Minibinder edits against the cold shock-like protein CspA

Target, bacterial CspA: MELGKLKWFNVEKGYGFISPSNGSGDDVFVHISTLNDAKIDPSTFKEGQRVSFDLTTNKQGKVSAINLKLIADGA

Starting binder, 80 residues: SNALRRTFLVILRLENSEERRIYIARFSRRKKKLTLLDVRTRKAEDFPARDQVDQVIFFPLEEILGGEIEEIEILEIAAN

A model of the two together, with the target as the first chain:
Amino acid sequence: MELGKLKWFNVEKGYGFISPSNGSGDDVFVHISTLNDAKIDPSTFKEGQRVSFDLTTNKQGKVSAINLKLIADGA
Amino acid sequence: SNALRRTFLVILRLENSEERRIYIARFSRRKKKLTLLDVRTRKAEDFPARDQVDQVIFFPLEEILGGEIEEIEILEIAAN
Repeated sequence: MELGKLKWFNVEKGYGFISPSNGSGDDVFVHISTLNDAKIDPSTFKEGQRVSFDLTTNKQGKVSAINLKLIADGA
Repeated sequence: SNALRRTFLVILRLENSEERRIYIARFSRRKKKLTLLDVRTRKAEDFPARDQVDQVIFFPLEEILGGEIEEIEILEIAAN
């Protein structure tokens, strides 16, 4: 499980990037299907939203986010 | 390179295709924007980015093309 904040999400393009909380890591790609799987309304998913997620790595060694969950302030 | 503008040649092939696709990727540090230009169709896509072109363009390219990338080569070319 990783922690981070949404950097940006473009609903029309269907993807965005998460800034990991470790501060110096690469941004993590997130696809709209990951939001849909988590039942998150993409139109409400805004820059700065705190999240938890898992990493998955494809055959090319490229990392993306899965199992996305929103973290509310004061949770 | 820490140049204000960086330009990359991107050559890829989708899974189950022999066709090579070619893009020019241009990163503007000032605008924090990456522009991905399909050299054949001249269509361009813009998105917010920082200086991680390899990580930033891979999955957006798969989304744009509607397929999995089997081979990809990214070569930085002359700074402007």

The site lay on a strand face of CspA, where Trp8, Tyr15, Phe17, Phe29 and His31 formed an aromatic patch bordered by Lys7, Lys13, Asp27, Gln60 and Lys62. The starting binder met it with its fourth strand, the following loop and its helix. All structures and binding effects described here were computed, and none was measured. Each mutant was made from, and compared with, the parent sequence, meaning the best design up to that point.

1. Asp46 to Trp, Pro48 to Tyr and Phe58 to Asp were together predicted to diminish binding. In the parent sequence, Asp46 made a backbone hydrogen bond to target Lys13, Pro48 rested on target Trp8, and Phe58 lay against target Gln60 and Lys62. The mutant could not be placed reliably, and no single edit could be blamed.

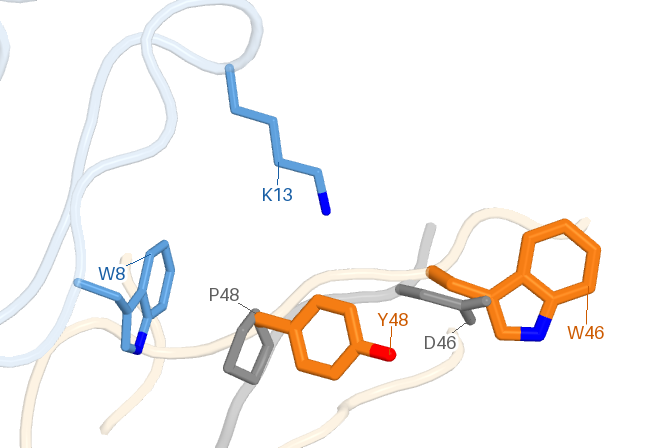
Pro48 to Tyr and Asp46 to Trp, overlaid on the parent pose near target Trp8 and Lys13, with old side chains gray, new ones orange and target residues blue. Throughout, dashed lines are the polar contacts of just the one model drawn; the discussion ignores those that don't recur across predictions.

2. Changing Asp54 to Asn was predicted to diminish binding. The aspartate had formed a salt bridge with target Lys62, and the mutant's position was uncertain. Asparagine has nearly the same shape but is neutral, so the charge probably mattered.

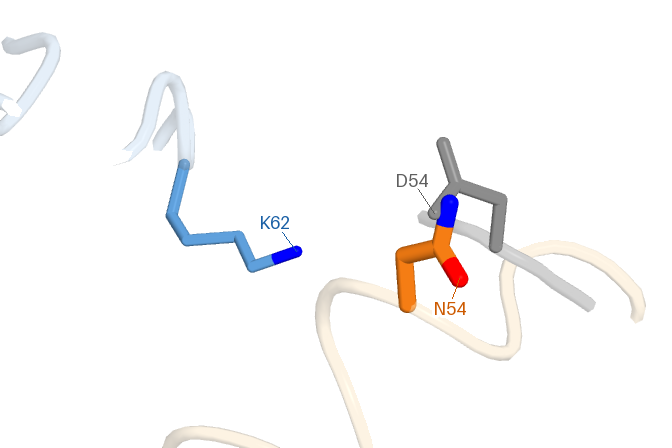
Asp54 to Asn, with target Lys62.

3. Predicted binding diminished with Val56 to Ala, Phe59 to Glu and Pro60 to Ile. Val56 had only grazed target Phe17, but Phe59 had nestled among target Phe29, Asn58, Lys62, Val63 and Ser64, and Pro60 had covered target Tyr15, Phe17 and Phe29. No dependable complex emerged. Burying a carboxylate is costly, although that edit was not tested alone.

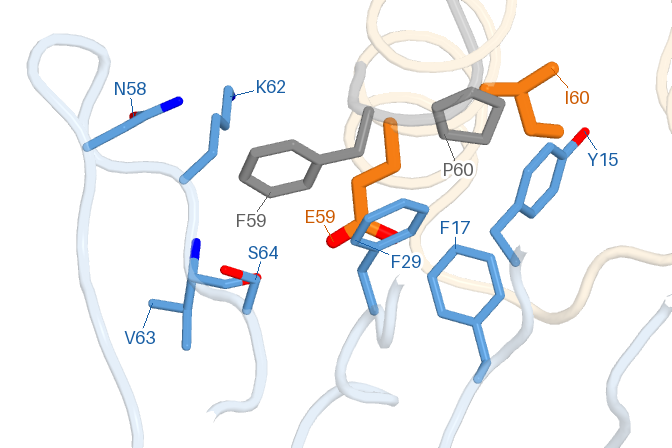
Phe59 to Glu and Pro60 to Ile, overlaid on the parent pose near target Tyr15, Phe17, Phe29 and Lys62.

4. The edit Phe47 to Leu was predicted to diminish binding. The binder's ring had leaned on target Trp8, whereas the mutant had no trustworthy pose. Leucine is hydrophobic but smaller and not flat, so it may have filled that space less well.

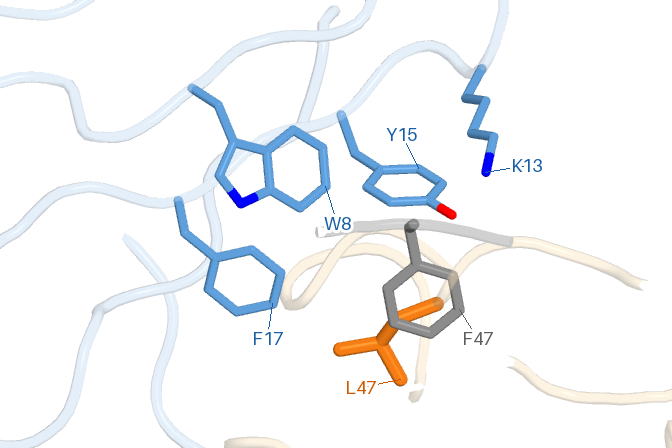
Phe47 to Leu, overlaid on the parent pose near target Trp8, Lys13, Tyr15 and Phe17.

5. Shortening Glu70 to Asp diminished predicted binding. This residue in the binder's fifth strand had only brushed target Gln60, yet the mutant could not be docked with confidence. So faint a contact did not explain the result.

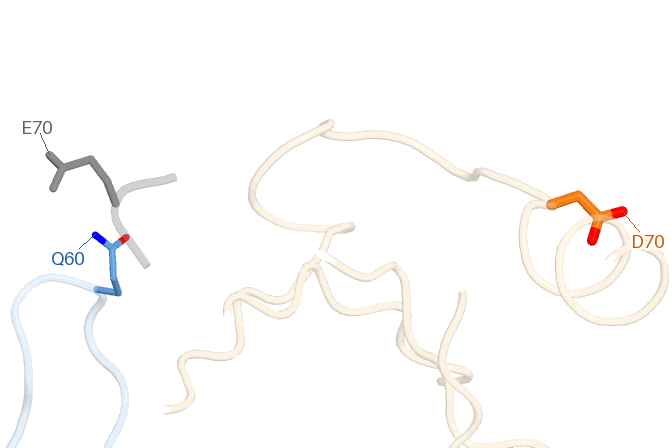
Glu70 to Asp, overlaid on the parent pose near target Gln60.

6. A mutant combining Arg50 to Met, Phe59 to Ala and Glu70 to Leu was predicted to diminish binding. Arg50 had hydrogen-bonded to the backbone of target Gly25, while sitting near the like charge of target Lys7. The mutant's pose was unreliable. Any relief from that repulsion may have been outweighed by losing the hydrogen bond or the Phe59 ring.

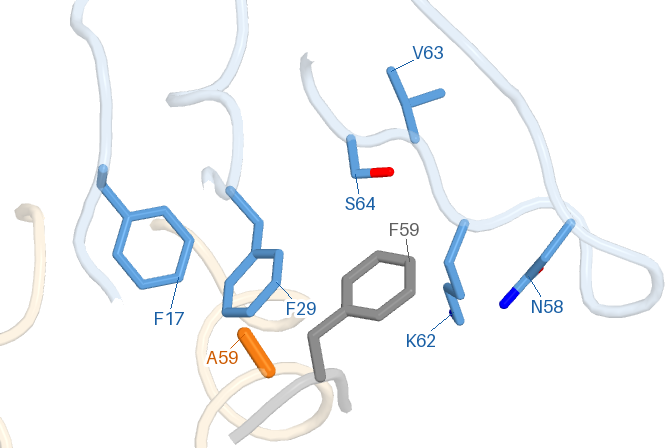
Phe59 to Ala, overlaid on the parent pose near target Phe29, Asn58, Lys62 and Val63.

7. With Phe47 to Met, Arg50 to Gln and Phe59 to Asp, binding was predicted to diminish. These edits took away the binder rings that had met target Trp8 and Phe29, along with the arginine beside target Gly25. No credible placement was found, and the effects could not be separated.

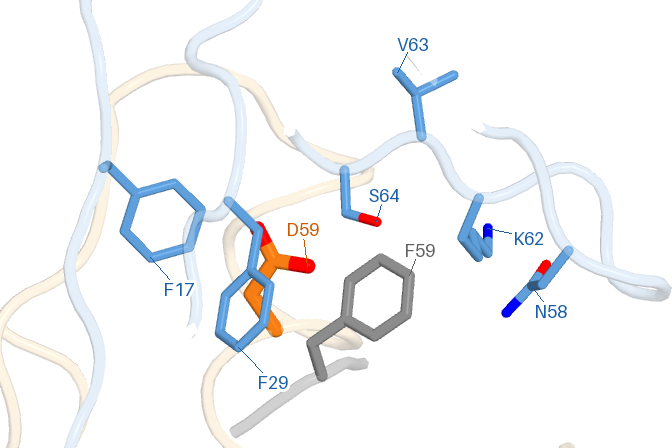
Phe59 to Asp, overlaid on the parent pose near target Phe29, Asn58, Lys62 and Val63.

8. Glu63 to Arg left predicted binding about unchanged. Glutamate had touched target Tyr15 and hydrogen-bonded to target His31; arginine simply lay against His31. Elsewhere, binder Pro48 gained contacts with target Asn10, Lys13 and Tyr15, while binder Phe47, Gln52 and Phe59 each gave up an interaction. Gains and losses seemed to cancel, and the edit was not kept.

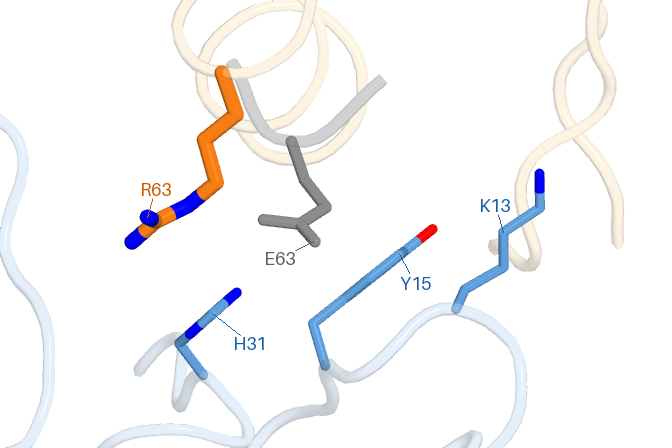
Glu63 to Arg, with target Lys13, Tyr15 and His31.

9. Replacing Phe58 with Arg was predicted to diminish binding. The ring had lain along target Gln60 and Lys62, and the mutant had no well-defined pose. A positive side chain beside that lysine was probably repelled, besides offering less nonpolar surface.

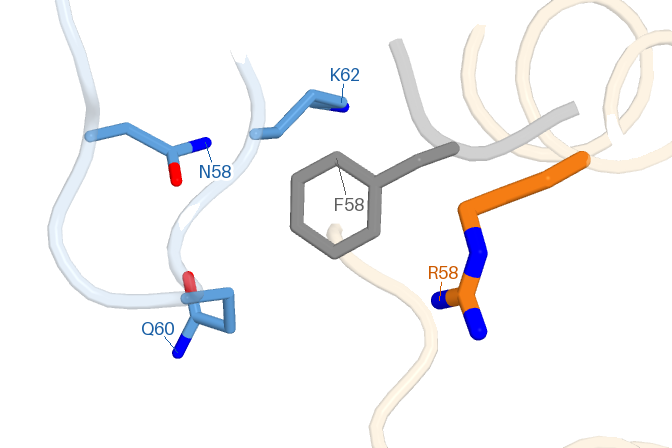
Phe58 to Arg, with target Asn58, Gln60 and Lys62.

10. Arg29 to Lys was predicted to boost binding, and the mutant became the parent sequence. Neither side chain at this binder loop position touched the target consistently, but the pose shifted. Binder Phe47 moved from target Trp8 to Lys13, and binder Pro48 reached target Asn10 and Lys13. Binder Gln52 lost its hydrogen bond to target Asp26, and binder Phe59 left target Val63. The effect appeared indirect, and the contacts did not reveal its cause.

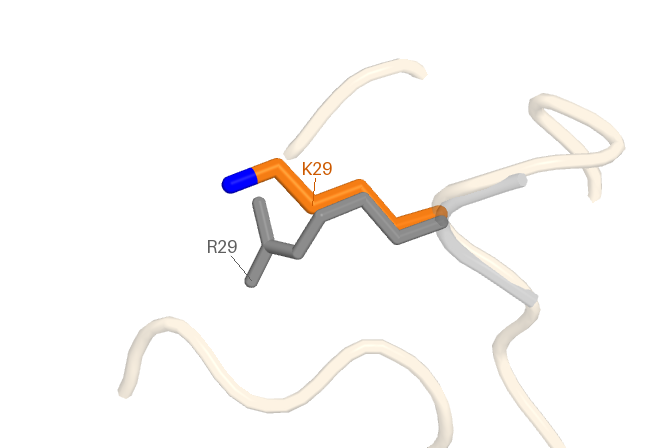
Arg29 to Lys, with the old binder overlaid on the new pose and no target residue near enough to draw.

11. Together, Glu45 to Ala, Phe58 to Met and Pro60 to Met boosted predicted binding, and all were carried forward. Ala45 gave up a salt bridge with target Lys13. Met58 kept contact with target Gln60 and Lys62 but lost target Asn58. In the shifted pose Pro60 had merely skimmed target Tyr15, whereas Met60 settled against target Tyr15 and Phe29. A flexible nonpolar chain plausibly suited those rings, but no edit could take sole credit.

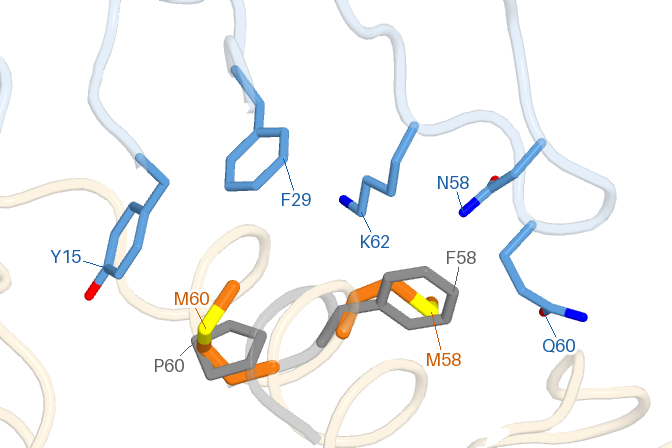
Phe58 to Met and Pro60 to Met, with target Tyr15, Phe29, Asn58, Gln60 and Lys62.

12. Phe59 to Leu, Glu63 to Asn and Glu70 to Asp were predicted to diminish binding greatly. Of the original side chains, only Phe59 had a persistent contact in the parent sequence, against target Phe29 and Lys62. The mutant could not be positioned reliably. The lost ring was a likely cause, though Asp70 alone had also been unfavorable in mutant 5.

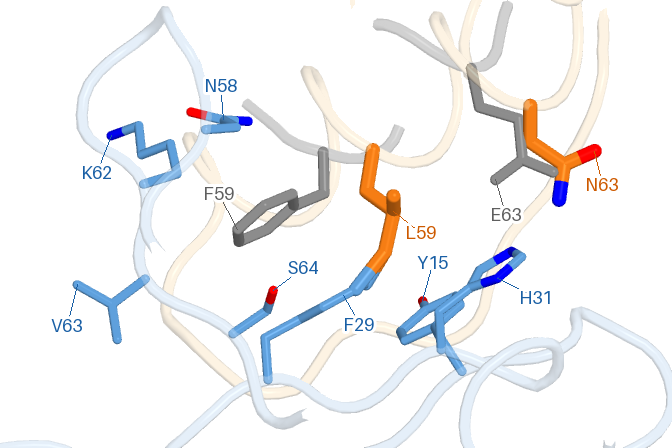
Phe59 to Leu and Glu63 to Asn, with target Tyr15, Phe29, His31 and Lys62.

13. Trimming Arg50 to Ser was predicted to diminish binding. Arginine now lay on target Trp8, while serine touched target Phe17 instead. Binder Gln52, Asp54 and Gln55 picked up contacts, but binder Asp46 lost its backbone hydrogen bond to target Lys13, and binder Asp51 lost its salt bridge with target Lys7. The long side chain may have held this loop in place.

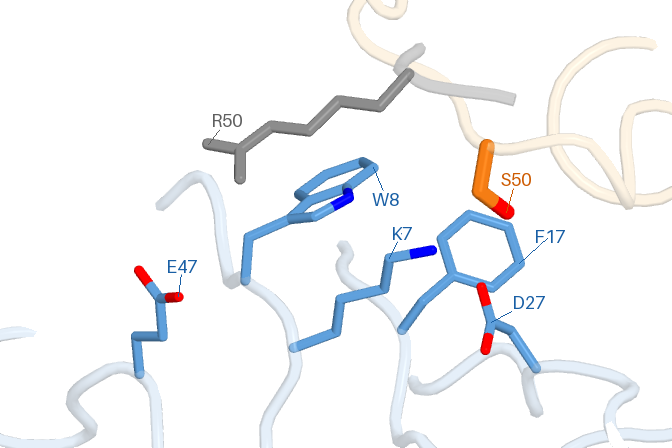
Arg50 to Ser, with target Lys7, Trp8, Phe17, Asp27 and Glu47.

14. For Arg50 to Lys, the prediction was sharply diminished binding. The arginine's contact with target Trp8 gave way to an uncertain pose, so positive charge was apparently not enough. Arginine's flat guanidinium group can stack on tryptophan, which neither lysine nor serine can mimic. The contacts did not show why lysine fared worse than serine.

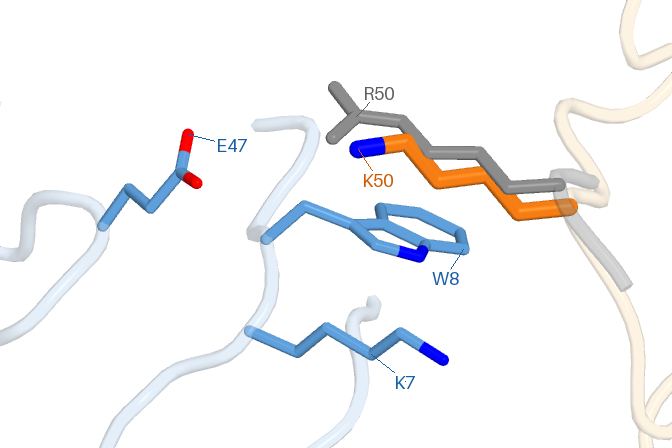
Arg50 to Lys, with target Lys7, Trp8 and Glu47.

15. Exchanging Met58 for Leu diminished predicted binding. Methionine had spanned target Gln60 and Lys62, but leucine reached only Lys62. The shorter, branched side chain probably covered too little of this target loop.

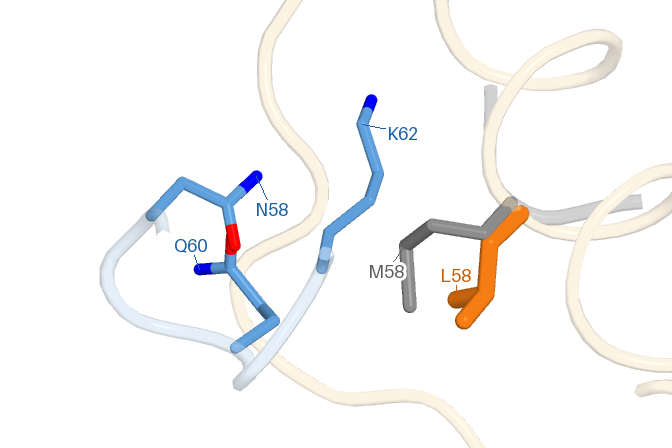
Met58 to Leu, with target Asn58, Gln60 and Lys62.

16. The combination of Glu15 to Arg, Asp51 to Ser and Asp54 to Leu was predicted to diminish binding severely. Asp51 had paired with target Lys7, despite the nearby like charge of target Asp27, while Glu15 and Asp54 had lightly touched target Lys59 and Lys62, respectively. No convincing pose remained. Removing acids that faced lysines probably spoiled the charge match, though each edit's share was unknown.

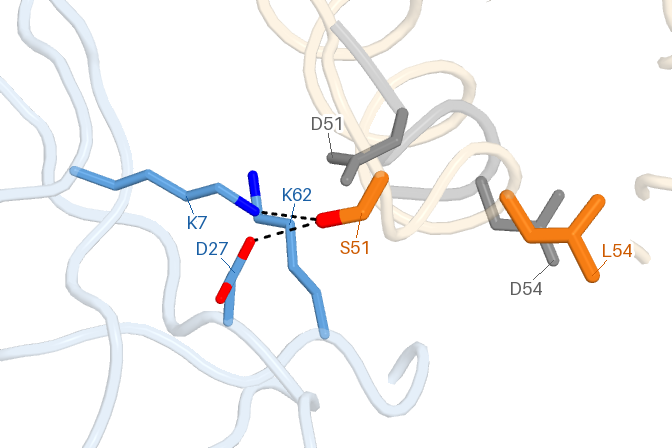
Asp51 to Ser and Asp54 to Leu, with target Lys7, Asp27 and Lys62.

17. Ile69 to Glu strongly diminished predicted binding. This binder loop residue had made only glancing contact with target Gln60, and the mutant's placement was doubtful. That contact did not account for the loss; a charge here may have disturbed the binder's own packing.

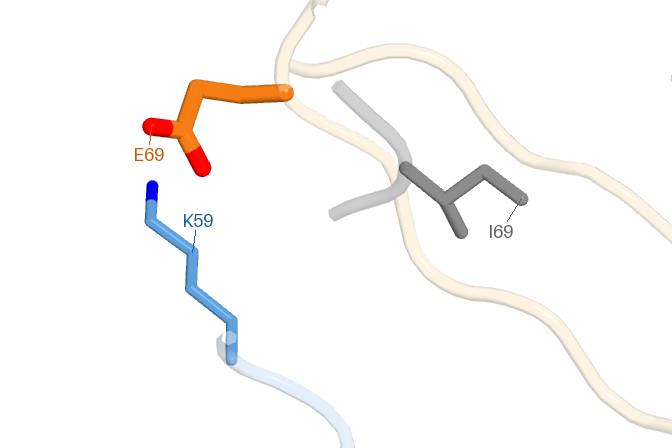
Ile69 to Glu, overlaid on the parent pose near target Lys59.

18. Returning Met58 to Phe was predicted to boost binding greatly, and this mutant became the parent sequence. The ring kept target Gln60 and Lys62 and regained target Asn58, suggesting that a broad, flat side chain covered this stretch best. It also implied that the gain in mutant 11 had come from Ala45, Met60 or both.

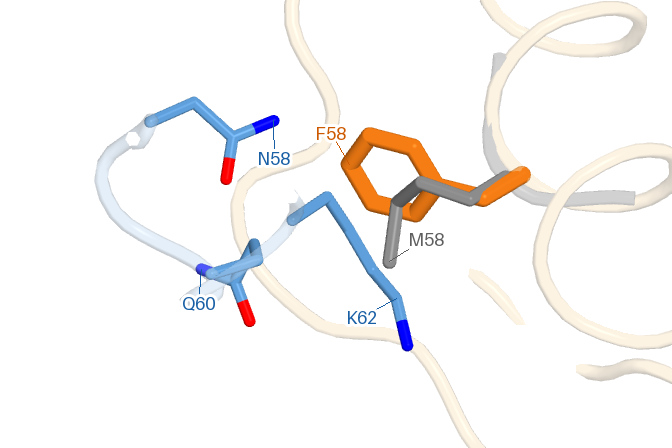
Met58 to Phe, with target Asn58, Gln60 and Lys62.

19. On its own, Phe59 to Leu was predicted to diminish binding markedly. The ring had sat against target Phe29 and Lys62, and with leucine no reliable complex was obtained. Hydrophobicity alone seemed insufficient here, consistent with the losses in every other mutant that replaced this phenylalanine.

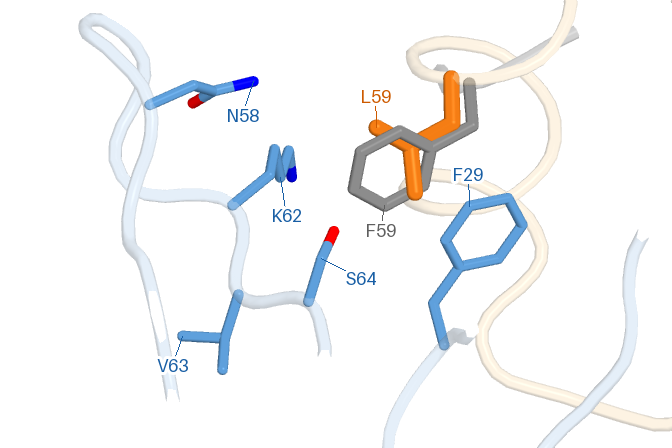
Phe59 to Leu, with target Phe29, Asn58, Lys62, Val63 and Ser64.

The best design was mutant 18, which carried Arg29 to Lys, Glu45 to Ala and Pro60 to Met. It had a confidently modelled interface and was predicted to bind far better than the start.

Final binder: SNALRRTFLVILRLENSEERRIYIARFSKRKKKLTLLDVRTRKAADFPARDQVDQVIFFMLEEILGGEIEEIEILEIAAN

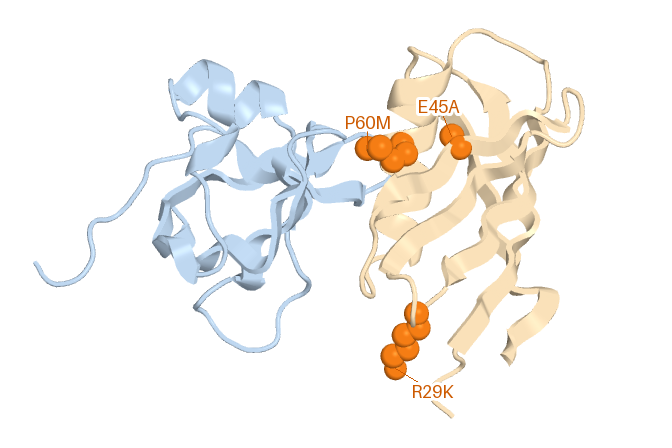
The final complex, with the target pale blue, the binder pale orange and side chains that differ from the start as orange spheres.

The predictions favored a binder that covered CspA's aromatic face and offered acids to the surrounding lysines. The helix did best with aromatic rings at binder positions 58 and 59, the first along target Asn58, Gln60 and Lys62, the second against target Phe29 and Lys62. Nonpolar Val56 and Met60 of the binder covered target Tyr15, Phe17 and Phe29, although Met60 was never tested alone. Target Trp8 was met by binder Pro48, Gln52 and Arg50, with arginine preferred to serine or lysine.

At the rim of the final model, binder Glu15, Asp51 and Asp54 paired with target Lys59, Lys7 and Lys62, respectively; only the acid at 54 was tested singly. The predictions argued against smaller or charged side chains at binder positions 58 and 59, and against neutralizing Asp54. They also favored keeping binder Phe47, Ile69 and Glu70 and choosing lysine at binder position 29, a sign that residues with little direct contact could still influence the modelled fit.